The target was arsenate reductase from Betaproteobacteria: MIVLHGIPNCDTVKKAKNRLAGYGLEFEFRDFKKQRPSEAEICSWLEQVPLATLLNKRGTSWRKLDAETQQKVLSSTAEAVKLMSEMPSLIKRPVLECGGKVYAGFSEETYDGIFNRQAPCRQG

The starting design was a 75-residue helical minibinder: MSEEARKKLRKRLRERKKEFRKRLREEVPKMSEEEIDDFADDAFDYLEDNMDKVGEKNFEAFMDKLIEEEFREAQ

Folding the sequences together gives this model.
Amino acid sequence: MIVLHGIPNCDTVKKAKNRLAGYGLEFEFRDFKKQRPSEAEICSWLEQVPLATLLNKRGTSWRKLDAETQQKVLSSTAEAVKLMSEMPSLIKRPVLECGGKVYAGFSEETYDGIFNRQAPCRQG
Amino acid sequence: MSEEARKKLRKRLRERKKEFRKRLREEVPKMSEEEIDDFADDAFDYLEDNMDKVGEKNFEAFMDKLIEEEFREAQ
Repeated sequence: MIVLHGIPNCDTVKKAKNRLAGYGLEFEFRDFKKQRPSEAEICSWLEQVPLATLLNKRGTSWRKLDAETQQKVLSSTAEAVKLMSEMPSLIKRPVLECGGKVYAGFSEETYDGIFNRQAPCRQG
Repeated sequence: MSEEARKKLRKRLRERKKEFRKRLREEVPKMSEEEIDDFADDAFDYLEDNMDKVGEKNFEAFMDKLIEEEFREAQ
């Protein structure tokens, strides 16, 4: 099963959805704003996606945090996981789960590499 | 805020987001389309969640500051 996590109003997430549909793939979409990911779920993503990639430090949501909070999160993965669960806007989106693999962010090249030249993730 | 007013605000935000992306392409040419989309998505997600704090009359200044910061990062 393919699961795509994100915020439905984001253009990047819409592009990811459209690309998956263009391959003829069915997927489940999980809205970060309706159902925040648990700390355990975020920890499982971090087994494959580095924190530096998963935590969106370039975005406005990060930049508007106070410096004390930023330093706490940068010095502790546990604090980063906790904050991302509470404020999922901090998570790099979309997050794609496919065949036990996890990917953060969207580009046409990356998705084409996952689905066009390789066995589909659900083939496993 | 009424549901009608919220719908109108979201429509205005979508239009401003298109303009914001255009400004990023023009003023920060080193940003890729992927970076522009990601940055604009996060900025406007923040604005939608914090409309009362920022205030609609301050959106232009807010966006100007964000673009200035990205221009400096690209240098």

The site was rich in positive charge, including target K15, K33, R58, R63, K64, K92 and R93, with an acidic exception at D11. The binder faced it mainly with helices 2 and 3. All structures were computed, and whether a substitution helped, hurt or made no difference was calculated rather than measured.

The first step combined Y46->K and E69->D. Binder Y46 had rested against target T60 and K64, while E69 formed a salt bridge with target R63. In silico, affinity fell far below that of the parent sequence, the best design so far. No reliable pose emerged, but lysine may have been unwelcome beside target K64, and aspartate may have lacked reach.

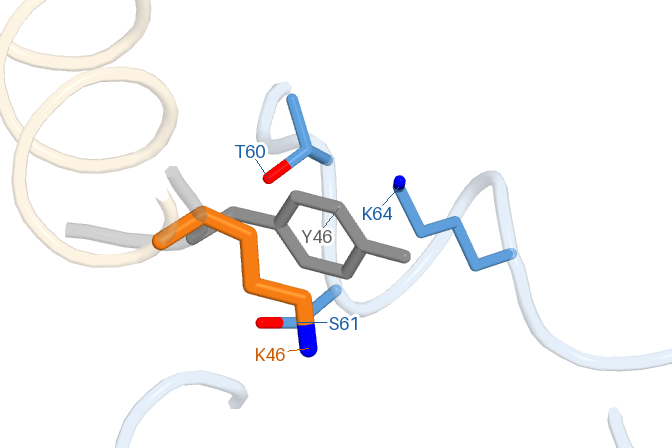
Y46->K beside target T60, S61 and K64, with the old side chain gray, the new one orange and target residues blue. The close-ups each come from a single predicted structure, whose polar contacts are dashed; the text counts only contacts that most of the models share.

Next came E35->D, A43->L and L66->D. Binder E35 had paired with target R58, while A43 and L66 only grazed target T60. This form was predicted to grip more tightly and became the parent sequence. D35 and L43 kept the old contacts, while D66 gained a salt bridge to target K64. Binder E69 switched to that lysine too, and E70 gained a hydrogen bond to target T60. Helix 3 may have settled more favorably, though no single substitution could be credited.

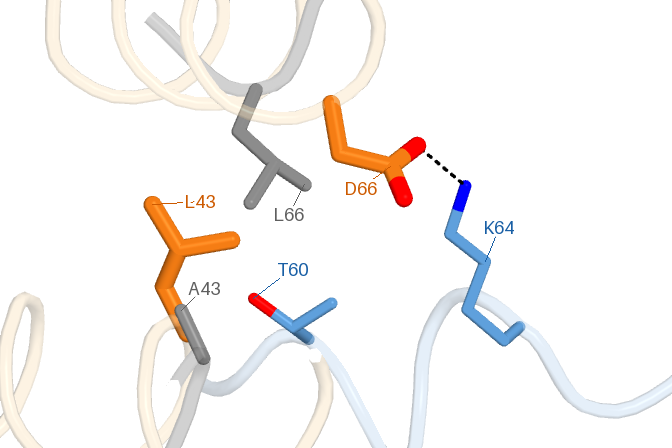
L66->D and A43->L near target T60 and K64, with the old binder laid onto the new pose.

R25->K and E48->D followed. Binder R25, on helix 1, had no lasting target contact, and E48, on helix 2, just brushed target N9. The predicted effect was stronger binding, and both were carried forward. Neither new side chain touched the target steadily, so the contacts did not explain the gain.

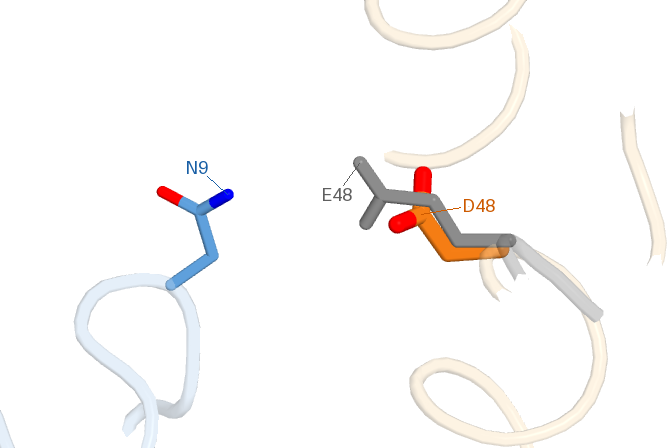
E48->D near target N9.

The next step paired R21->D with D45->Y. Binder R21 had sat near the like charge of target K15, while D45 salt-bridged target K33 and hydrogen-bonded to S89. Computed affinity declined sharply from the parent sequence. The tyrosine lay against target I7, K33 and S89 without those polar bonds, and binder D49 lost its own links to K33 and S89. That disruption was a plausible cause, as was repulsion between the new D21 and target D11.

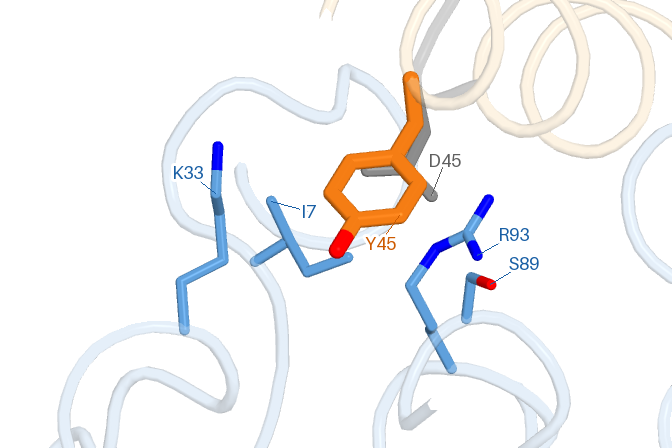
D45->Y among target I7, K33, S89 and R93.

R21->Q, D37->N and E70->D came together. Binder R21 had been near target K15, D37 had paired with that lysine, and E70 had engaged target T60 and R63. The modelled grip was much looser. Q21 hydrogen-bonded to target D11, and N37 leaned on D11 but lost the K15 salt bridge. D70 kept its polar bonds without nestling against target T60. The missing charge or the shorter reach could have been responsible.

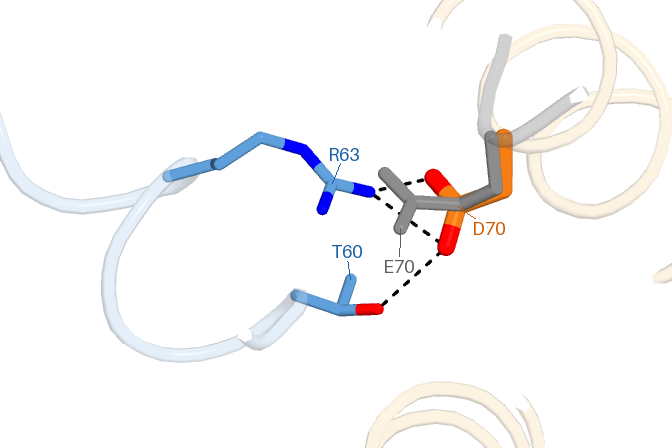
E70->D beside target T60 and R63.

Then came D42->S, D45->W and E73->Q. Binder D42 had contacted target N56, G59 and R93, D45 had held target K33 and S89, and E73 had rested on target R63. Binding was expected to be far weaker. S42 offered target R93 a hydrogen bond in place of a salt bridge, and Q73 hardly reached R63. W45 spread over target I7, K33, P88, S89 and R93, but this broad coverage apparently could not repay the lost charge pairing.

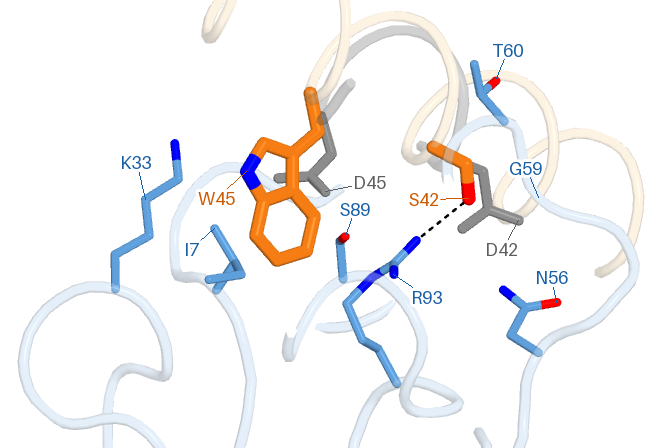
D45->W and D42->S among target K33, N56, G59, S89 and R93.

D35->T and D45->E altered the binder's partners for target R58 and K33, respectively. In silico, affinity dropped steeply. T35 lost its salt bridge. E45 kept its own but gave up the hydrogen bond to target S89, and helix 3 lost its bridges to target K64. Charge alone may not have sufficed at position 45, although the accompanying substitution left that uncertain.

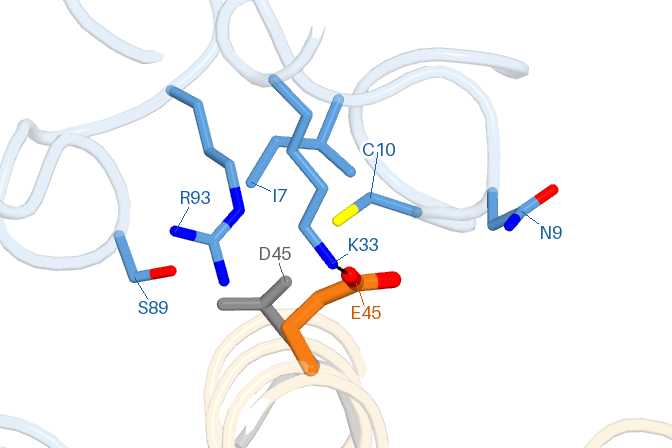
D45->E among target I7, C10, K33 and S89.

D45->W was then tried with Y46->Q, replacing the binder aspartate at target K33 and S89 and the ring against target T60 and K64. This form was predicted to hold far less tightly. Tryptophan again traded polar bonds for packing, while Q46 touched T60 but no longer K64. Losing the acid, the ring or both probably weakened this stretch of helix 2.

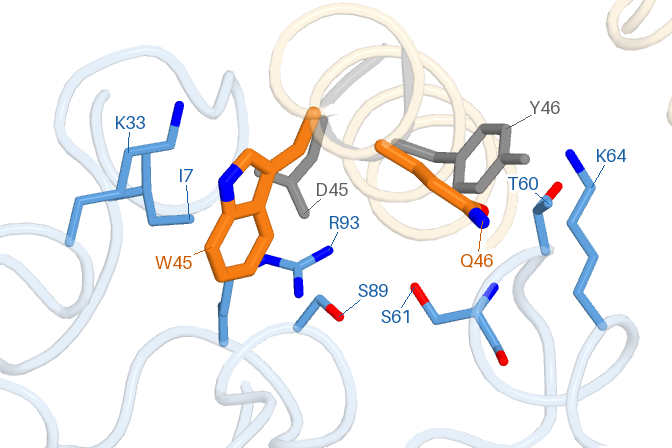
D45->W and Y46->Q near target K33, T60, K64 and S89.

Another step made D35->E and E73->M, where the old residues had salt-bridged target R58 and leaned on target R63. Predicted binding was neither stronger nor weaker, so the parent sequence stayed. M73 still lay against R63, while E35 had no steady partner, suggesting that the R58 bridge mattered little.

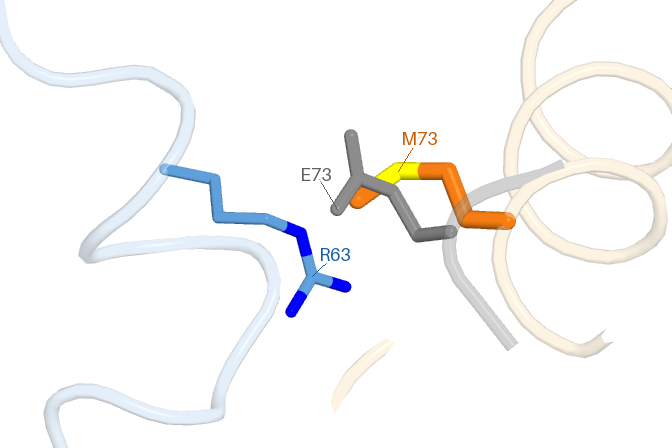
E73->M beside target R63.

D37->S, A61->K and E70->D followed. Binder D37 had paired with target K15, A61 had no regular contact, and E70 had held target T60 and R63. Calculated affinity fell far short of the parent sequence. S37 made only a hydrogen bond to K15, K61 found no partner, and D70 again lost its packing on T60. Neutralizing position 37 while shortening position 70 again looked costly, but their shares could not be separated.

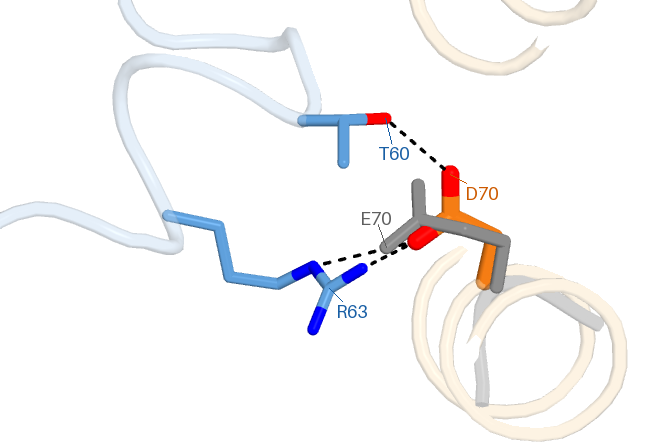
E70->D with target T60 and R63.

On helix 3, D66->V and E73->I replaced an acid paired with target K64 and another resting on target R63. The predicted grip tightened, making this the new parent sequence. V66 only skimmed K64, and I73 lay against R63. The salt bridge from position 66 was evidently dispensable, and isoleucine may have suited the hydrocarbon stretch of the arginine side chain.

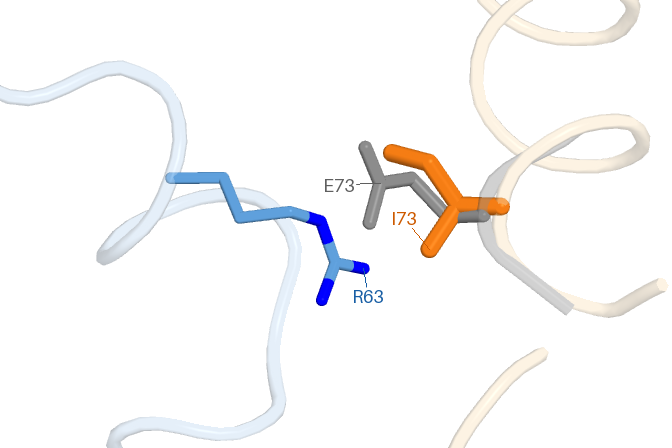
E73->I beside target R63.

Next were D41->L and V66->W. Binder D41 had hydrogen-bonded to the backbone of target D11 and T12 and to the T12 side chain, while V66 lightly touched target K64. The expected result was much weaker binding, and the binder could not be placed with confidence. Aspartate is well suited to capping exposed backbone NH groups at the start of a helix, so leucine probably removed an anchor. The tryptophan's bulk may also have interfered.

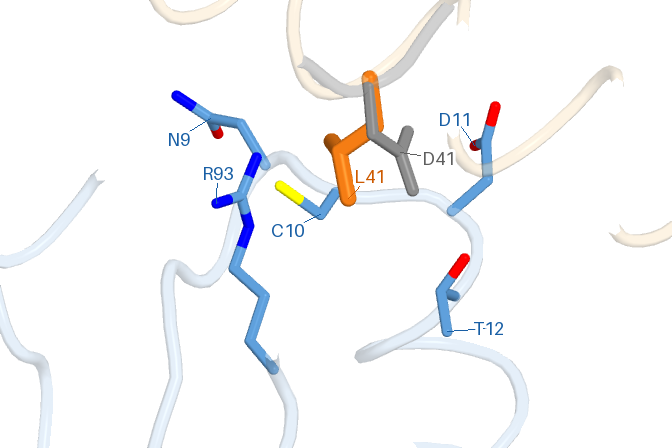
D41->L near target C10, D11, T12 and R93, with the variant laid onto the earlier design's pose.

The following step brought D35->W, D42->E and E70->W. Binder D35 by now only grazed target R58, D42 sat among target N56, G59 and R93, and E70 held target T60 and R63. Computed affinity sank far below that of the parent sequence, with no dependable pose to inspect. Glutamate may have been too long to fit beside G59, and tryptophan at position 70 could not supply a salt bridge.

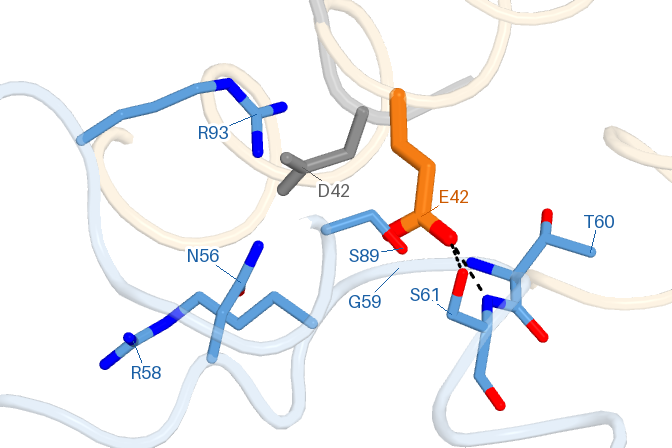
D42->E among target N56, G59, T60, S61 and R93.

D37->Q, E70->F and I73->L changed the binder acids paired with target K15 and R63, along with the isoleucine resting on that arginine. The modelled grip was again much looser, and the pose too uncertain to show new contacts. Removing both negative charges seemed a likelier cause than the modest change to leucine.

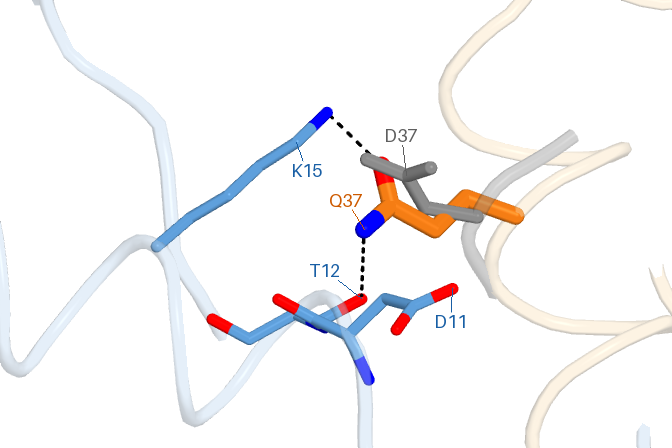
D37->Q near target D11, T12 and K15.

E34->D, D49->Y and E69->T were then combined. Binder E34 had rested on target S107, D49 had bonded to target K33 and S89, and E69 had paired with target K64. Binding was predicted to weaken. D34 found a salt bridge to target K15, but Y49 shifted to target M87, and T69 scarcely met K64. The lost polar bonds seemingly outweighed the gains, even with binder D48 now reaching target K33.

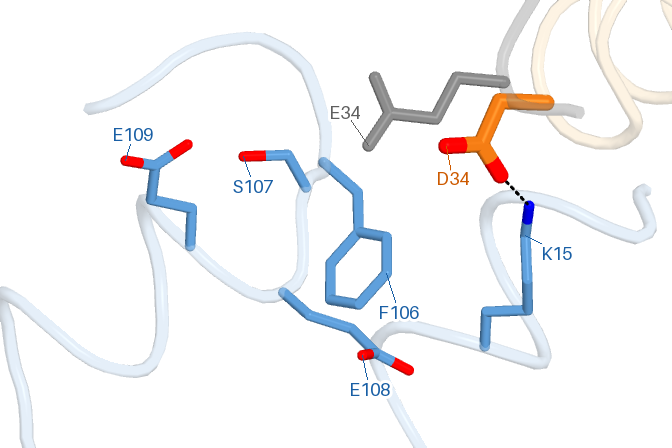
E34->D near target K15, F106, S107 and E108.

D35->E was also tried with D41->V. Binder D35 had brushed target R58, while D41 had hydrogen-bonded to target D11, T12 and R93. Computed affinity declined relative to the parent sequence. E35 found no lasting partner, and V41 lay against target C10 and R93 without the hydrogen bonds. Binder K17 also lost its bridge to target D11. Since D35->E had been tolerated earlier, valine was the likelier cause.

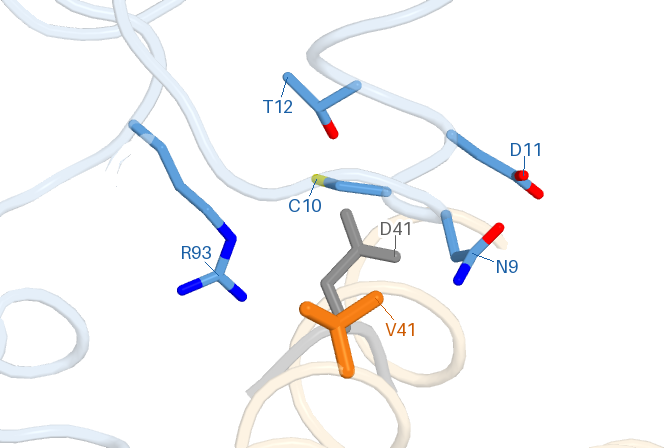
D41->V among target C10, D11, T12 and R93.

The best design carried R25->K, E35->D, A43->L, E48->D, L66->V and E73->I, and was predicted to bind far better than the start: MSEEARKKLRKRLRERKKEFRKRLKEEVPKMSEEDIDDFADDLFDYLDDNMDKVGEKNFEAFMDKVIEEEFRIAQ

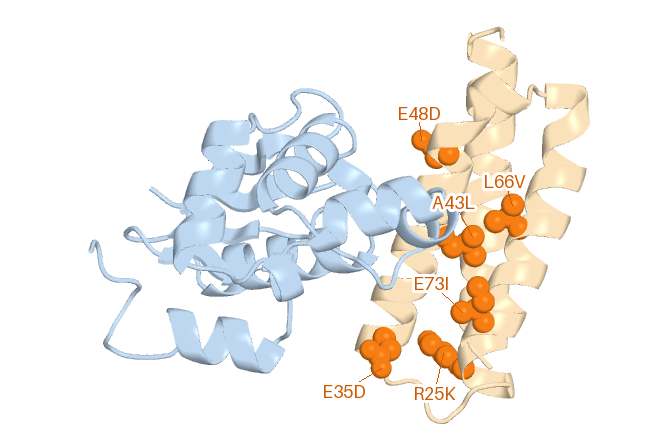
The final complex, with the target pale blue, the binder pale orange and the side chains that differ from the start as orange spheres.

The predictions favored a row of aspartates on binder helix 2: D37 for target K15, D41 for the backbone of D11 and T12, D42 for R93, and D45 and D49 for K33 and S89. Binder D38 and K17 paired with target K92 and D11, respectively, but were never varied. The calculations also favored keeping binder Y46 against target T60 and K64, and long acids at binder E69 and E70 to reach target K64 and R63. Nonpolar side chains fared well as the binder pair V66 and I73.

Substitutions always came in groups, so these preferences remained inferences. Still, the predictions argued against neutralizing the central acids, replacing them with aromatic rings, lengthening binder D42 or D45, or shortening binder E70. This target appeared to want negative charge on side chains of just the length to meet their partners.